User: A glutamate ends a run of three acidic residues in a loop of my target, a DUF6894 family protein from an unclassified Methylobacterium. The binder is an antibody Fv, numbered sequentially along each chain.

Target: MPLYFFDVYDGIMQLDEEGTECADLQAARLVAKQLLPNIARDELSQSADSHIYAVVVSDADHCPVYTVSLTVIGLWIIR

Starting design: VH: EVQLVESGGGLVQPGGSLRLSCAASGFTLGVYYIHWVRQSPGKGLEWVARIHYILGSIRYADSVKGRFTISADTSKNTAYLQMNSLRAEDTAIYYCSRLWLKPRSPPDYWGQGTLVTVSS VL: DIQMTQSPILLSASVGDRVTITCRASQDIDSYLAWYQQRTNGSPRLLIYSASNLQSGVPSRFSGSRSGTDFTLTISSLQPEDEADYYCQQSYSTPLTFGAGTKVEIK

Here is the predicted structure of the unmutated complex.
Amino acid sequence: MPLYFFDVYDGIMQLDEEGTECADLQAARLVAKQLLPNIARDELSQSADSHIYAVVVSDADHCPVYTVSLTVIGLWIIR
Amino acid sequence: EVQLVESGGGLVQPGGSLRLSCAASGFTLGVYYIHWVRQSPGKGLEWVARIHYILGSIRYADSVKGRFTISADTSKNTAYLQMNSLRAEDTAIYYCSRLWLKPRSPPDYWGQGTLVTVSS
Amino acid sequence: DIQMTQSPILLSASVGDRVTITCRASQDIDSYLAWYQQRTNGSPRLLIYSASNLQSGVPSRFSGSRSGTDFTLTISSLQPEDEADYYCQQSYSTPLTFGAGTKVEIK
């Protein structure tokens, strides 16, 4: 199965140095889309009011092939 | 608050089986690597197994391959270590710990441990 | 498998002393080394990751350094609550391996 890398951005880019075998790019895309909301769920209450969470999928040659992101913008609503 | 609570330890005869549980709270178990690490007076700290549920990544120490199975149930936010064909050298305190997405980073939270004693 | 050789096995010191613990890897592990504290009847607590980075919530008197395959944990001014066992751990490759530990006692 092809090897894919799932780098995570949560304010700091955290590189995936090991990689994971997925059947194809569509399988890797689904893994990235499953990771992202769970990462945001666990970290959102600890993050700033303006924050980006992202997963970048790279192929075995370390070429980016897919990305998915969530953007959070918290604003005070003044009376 | 992040917590890991191990359970299922006890006294067992050689050749027996136990299933350990690692109940997680304060975080989503499936987005972290979950490790089992054991500690004994003779061997100190020894890594046993690692799982990442979403990535489908599982690794075992050579000393336990074929005898131990790591798994997870995300609906219960719990990881498991099924231990079969137990030997006296498996006697230890078993900890579960979590590790953010990078396998080369160290685990940051550990449970309290559960004691497994294998003796006649 | 990567062997982690830790010394000393036992260290006895007074409150306020500077103490150092060393750990040597049997091969190059880059900076993928962690230091743990374990108090009596406690579980391991992460102090230092990536050889020199202080974990959140850990007192600044703890520090780590690397010289090649030699790694050092330093407590700049030993406190009574620092009486514990200390372990290094490499996370460069599986199987993850630990040093044998250093017991730090207060005189």

Advisor: Everything I say about structures and binding comes from computation, not measurement. Each candidate is built on and compared with the reference, the best design so far.

User: Which way does binding move with heavy F27H and light Y32H?

Advisor: Predicted binding hardly moves, so the start remains the reference. Both substitutions put histidine in place of a larger aromatic, in CDR-H1 and CDR-L1. Neither design docks reliably enough to compare contacts.

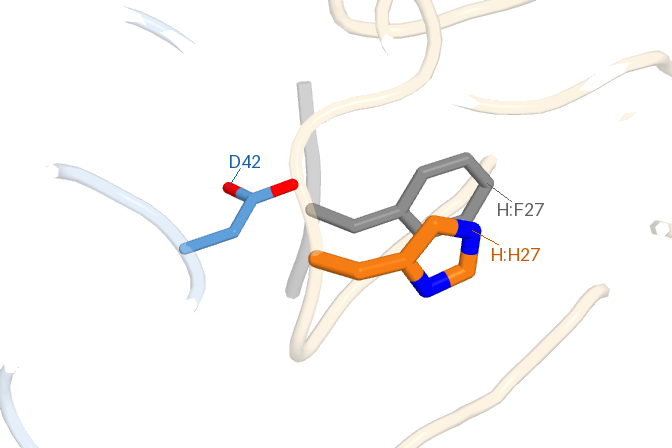
Heavy F27H near target D42, with the old side chain gray, the new one orange and the target blue. Here and below, any dashes link polar atoms that lie close in one sampled model; the text counts only contacts that most of the models share.

User: Where does heavy S57R with heavy R104H stand?

Advisor: Ahead in predicted binding, and it becomes the reference. A defined pose emerges: heavy R57 in CDR-H2 forms a salt bridge with target D16, lies against E18 and G19, and hydrogen-bonds to T20 and the G19 backbone. Heavy H104 in CDR-H3 hydrogen-bonds to target E17. A long, positive side chain plausibly suits this acidic loop, though either substitution could contribute.

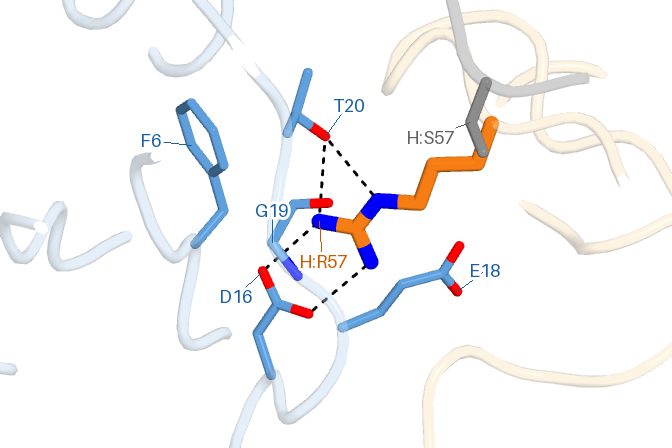
Heavy S57R with target D16, E18, G19 and T20.

User: Do heavy R57K and P103G together hurt or help?

Advisor: They hurt predicted binding badly. The pose becomes uncertain. Lysine keeps the charge but lacks arginine's branched hydrogen-bonding group. Heavy P103 only grazes target L15 and E17, yet glycine there may loosen CDR-H3.

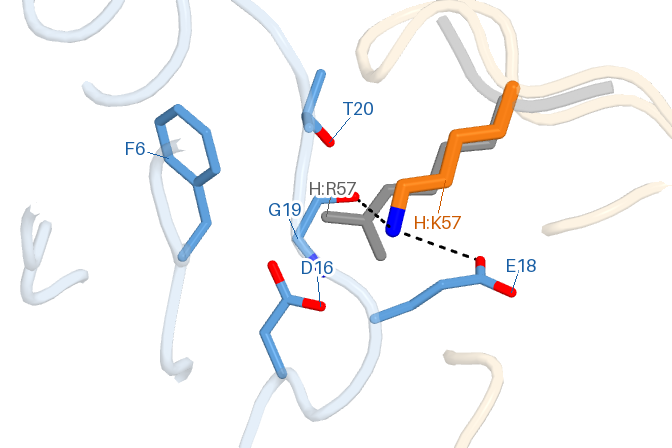
Heavy R57K with target D16, E18, G19 and T20.

User: Is heavy Y33W an upgrade?

Advisor: No, a predicted downgrade. The CDR-H1 tyrosine hydrogen-bonds to target E18, whereas tryptophan merely brushes it. The bulkier ring probably cannot place a donor where the hydroxyl sits.

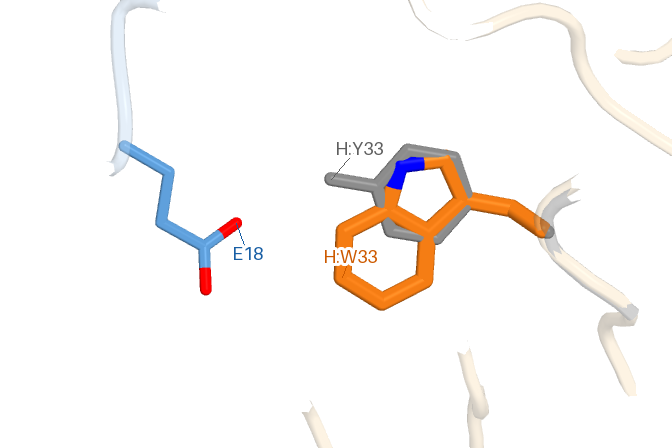
Heavy Y33W beside target E18.

User: True or false: heavy Y33K with heavy L55F would outperform the reference.

Advisor: False, it is expected to bind far worse. No dependable pose remains. In the reference, heavy Y33 bonds to target E18, while heavy L55 rests on target F6 and its backbone bonds to T20. Lysine may miss tyrosine's geometry, or phenylalanine may crowd leucine's niche.

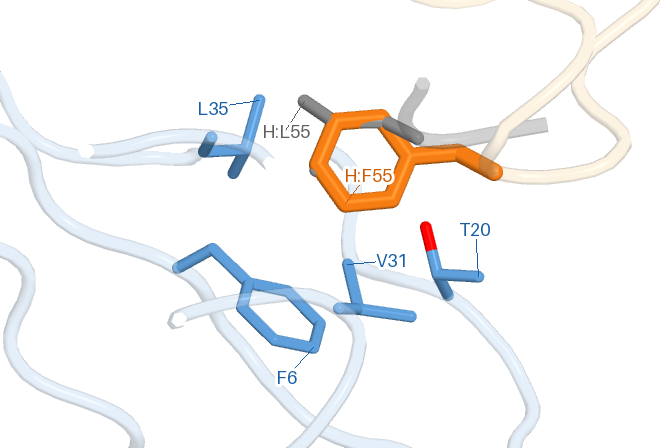
Heavy L55F with target F6, T20, V31 and L35.

User: Does heavy R57T compromise recognition?

Advisor: Yes, predicted recognition is severely compromised. The Fv has no settled placement. This single substitution isolates the arginine's importance: short, neutral threonine presumably cannot rebuild its network across target D16, E18, G19 and T20.

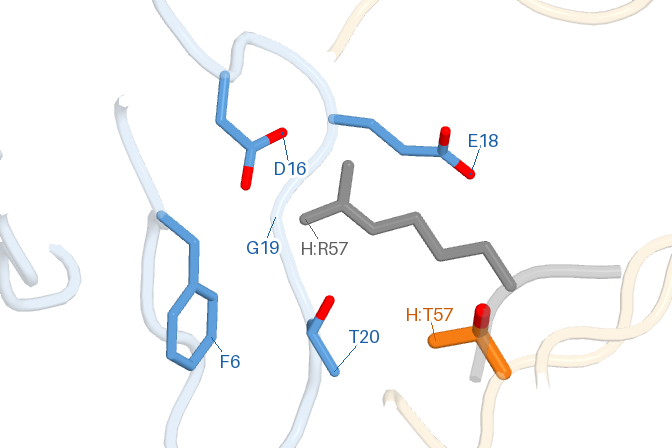
Heavy R57T with target D16, E18, G19 and T20.

User: In which direction do heavy R50P and R59K take binding?

Advisor: Modelled binding deteriorates sharply. Docking becomes unreliable. In the reference's CDR-H2, heavy R50 forms a salt bridge with target E18, which heavy R59 only skims. Proline removes that charge and may distort the backbone, though its effect cannot be separated from lysine's.

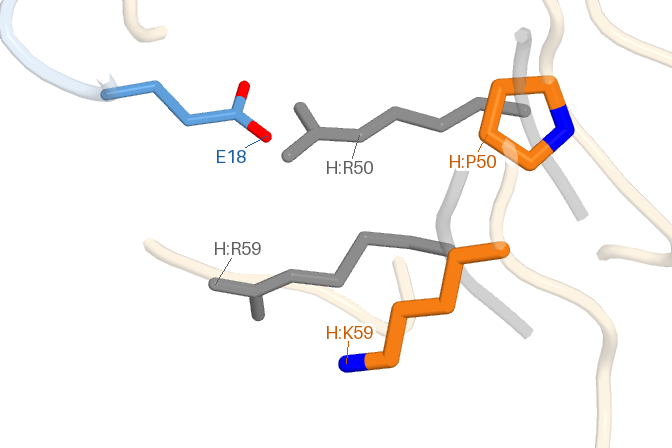
Heavy R50P and R59K beside target E18.

User: Where does the candidate with heavy L55N and P103N stand?

Advisor: Far behind the reference in predicted binding. It has no clear pose. Polar asparagine probably suits target F6 less than leucine does, and replacing the proline near target L15 and E17 may relax CDR-H3.

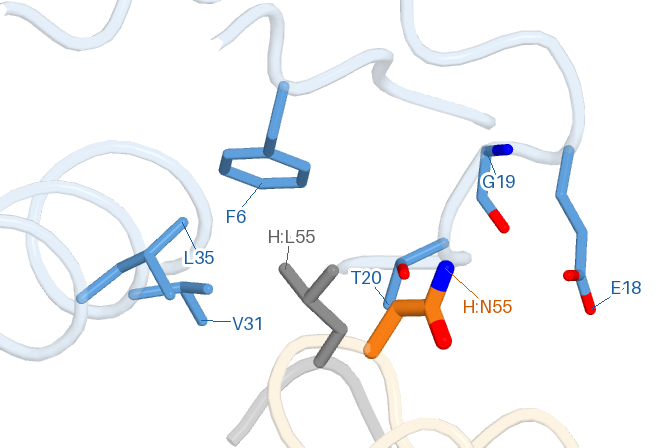
Heavy L55N, laid onto the earlier design's pose, with target F6, T20 and L35.

User: Does pairing heavy V31I with heavy I54A hurt or help?

Advisor: It hurts computed binding greatly. No trustworthy pose survives. In the reference, heavy V31 packs against target N38 and I39, and heavy I54 against target Q34, L35 and N38. Enlarging one side chain while shrinking the other may spoil the fit to this helical surface.

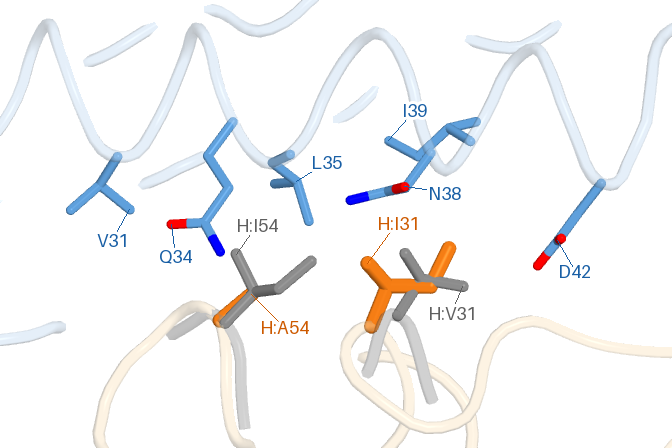
Heavy V31I and I54A with target Q34, L35, N38 and I39.

User: Are heavy F27I and R57N an upgrade?

Advisor: No, a large predicted downgrade. Placement is again uncertain. Heavy F27 has only marginal contact with target D42, so the likelier cause is asparagine, which lacks arginine's reach and charge for target D16.

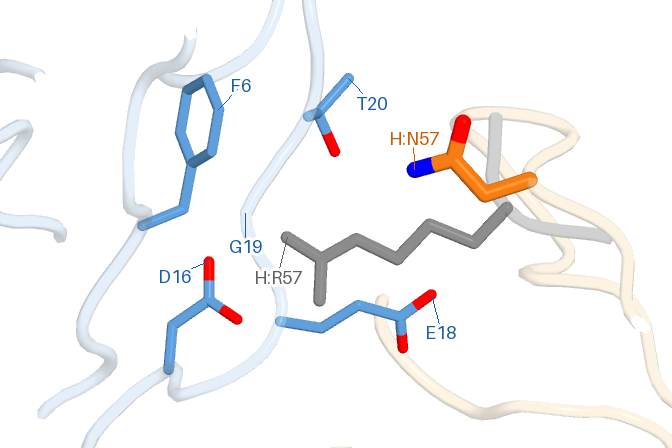
Heavy R57N, laid onto the earlier design's pose, with target D16, E18, G19 and T20.

User: True or false: heavy G30I with light Y32D would beat the reference.

Advisor: True, it is predicted to bind better, and both substitutions carry forward. Heavy I30 brushes target N38, where glycine has no lasting contact; neither residue at light position 32 steadily meets the target. Heavy V31 gains packing against target L35, while heavy K102 loses it against target Q14. These shifts do not clearly explain the gain.

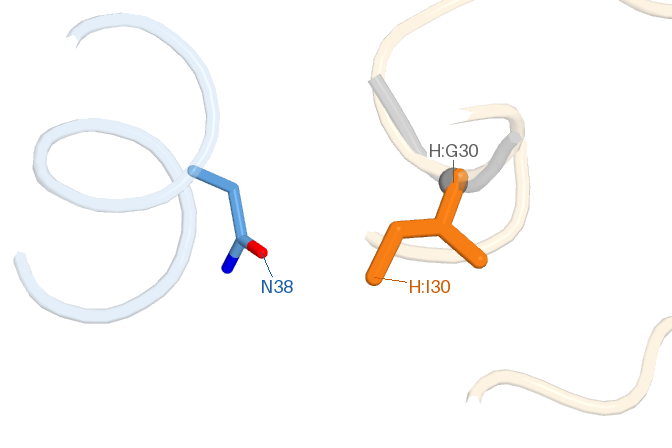
Heavy G30I beside target N38.

User: Do heavy H52N and K102T compromise recognition?

Advisor: Yes, modelled recognition suffers greatly. Heavy position 52 loses a faint contact with target L35, position 102 grazes target Q14 and L15 either way, and heavy V31 stops packing against target I39. The direct changes seem too small for the drop, suggesting altered loop support.

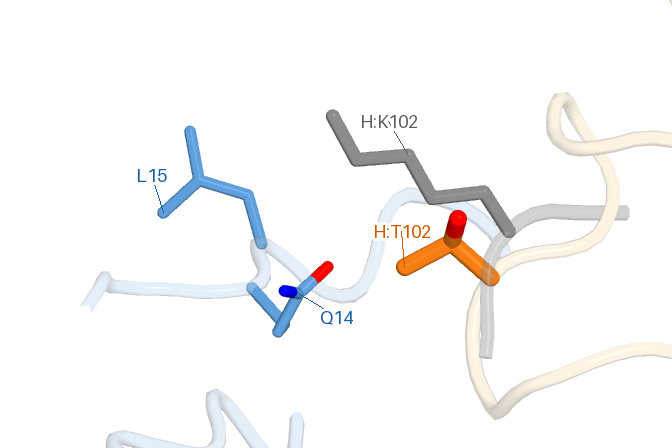
Heavy K102T with target Q14 and L15.

User: Which way does heavy L99Q move binding?

Advisor: Predicted binding improves, making this the reference. Neither side chain steadily touches the target, so glutamine may act by repositioning CDR-H3. Heavy K102 regains packing against target Q14, heavy P103 settles against target E17, and heavy H104 recovers its hydrogen bond to E17. Packing is lost between heavy V31 and target L35, and between heavy L101 and target V8.

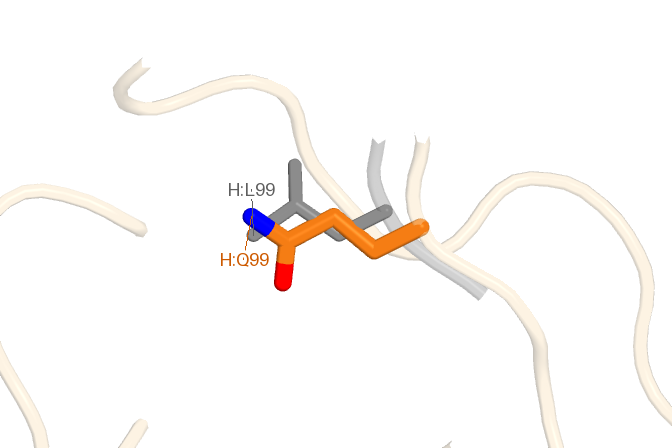
Heavy L99Q, with no target residue close enough to draw.

User: Where does heavy T28S stand?

Advisor: Behind the reference in computed binding. Serine keeps the hydrogen bonds to target R41 and D42 but loses packing against N38. Threonine's methyl group seems to matter, even though heavy I30 now leans on target N38.

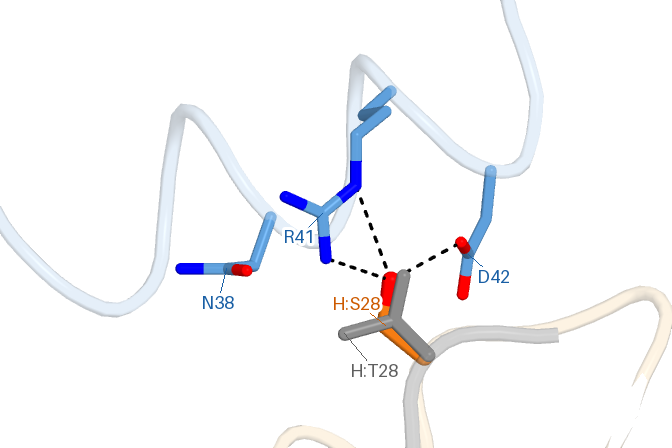
Heavy T28S with target N38, R41 and D42.

User: Do heavy I54V and K102T hurt or help?

Advisor: They hurt predicted binding. The shorter valine retains target Q34 and L35 but loses N38, threonine only skims target Q14, and heavy P103 loses its packing against target E17. Renewed contacts of heavy V31 with target L35 and heavy L101 with target V8 apparently do not compensate.

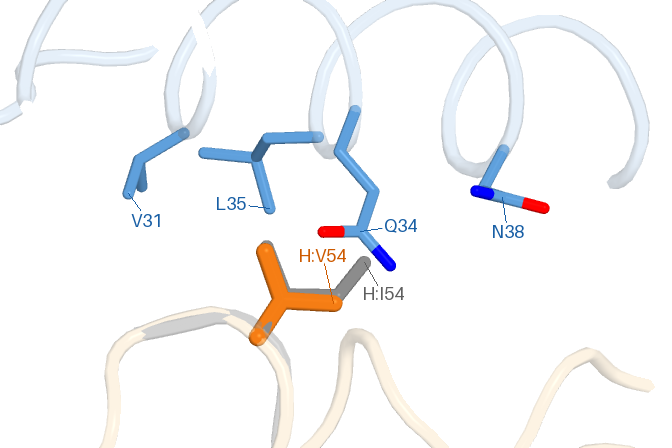
Heavy I54V with target Q34, L35 and N38.

User: Which design is best overall?

Advisor: The one carrying heavy G30I, S57R, L99Q and R104H with light Y32D. It is predicted to bind far better than the start, with moderate confidence in its interface.

Final design: VH: EVQLVESGGGLVQPGGSLRLSCAASGFTLIVYYIHWVRQSPGKGLEWVARIHYILGRIRYADSVKGRFTISADTSKNTAYLQMNSLRAEDTAIYYCSRQWLKPHSPPDYWGQGTLVTVSS VL: DIQMTQSPILLSASVGDRVTITCRASQDIDSDLAWYQQRTNGSPRLLIYSASNLQSGVPSRFSGSRSGTDFTLTISSLQPEDEADYYCQQSYSTPLTFGAGTKVEIK

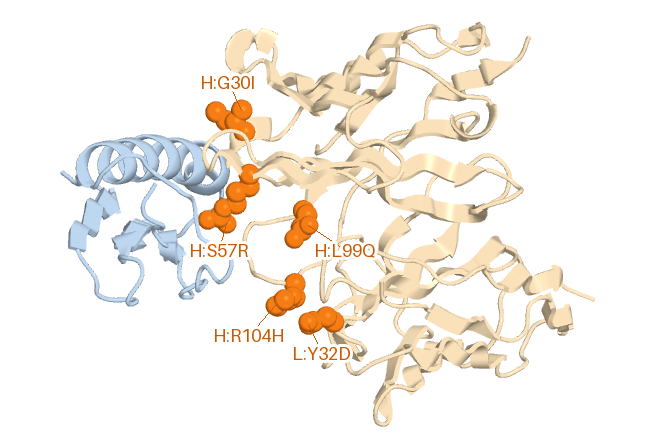
The whole final complex, target pale blue and binder pale orange, with side chains that differ from the start as orange spheres.

User: What does this target want from a binder?

Advisor: The predictions favor a heavy-chain interface that meets the acidic loop with positive charges and hydrogen-bond donors. Arginine at heavy 57, facing target D16, has the strongest support. Heavy R50, R59 and Y33 converge on target E18, while heavy P103 and H104 meet target E17 and heavy K102 rests on target Q14.

Elsewhere they favor closely fitted packing: heavy L55 on target F6, and heavy V31, I54 and W100 along the helical patch of target Q34, L35, N38 and I39. Heavy T28 combines packing with hydrogen bonds to target R41 and D42, and glutamine at heavy 99 appears to help indirectly.

They disfavor replacing heavy R57, exchanging heavy Y33 for tryptophan or trimming heavy T28 to serine. Shrinking heavy I54 or replacing heavy R50, L55, K102 or P103 also looks risky, though that evidence comes only from paired substitutions.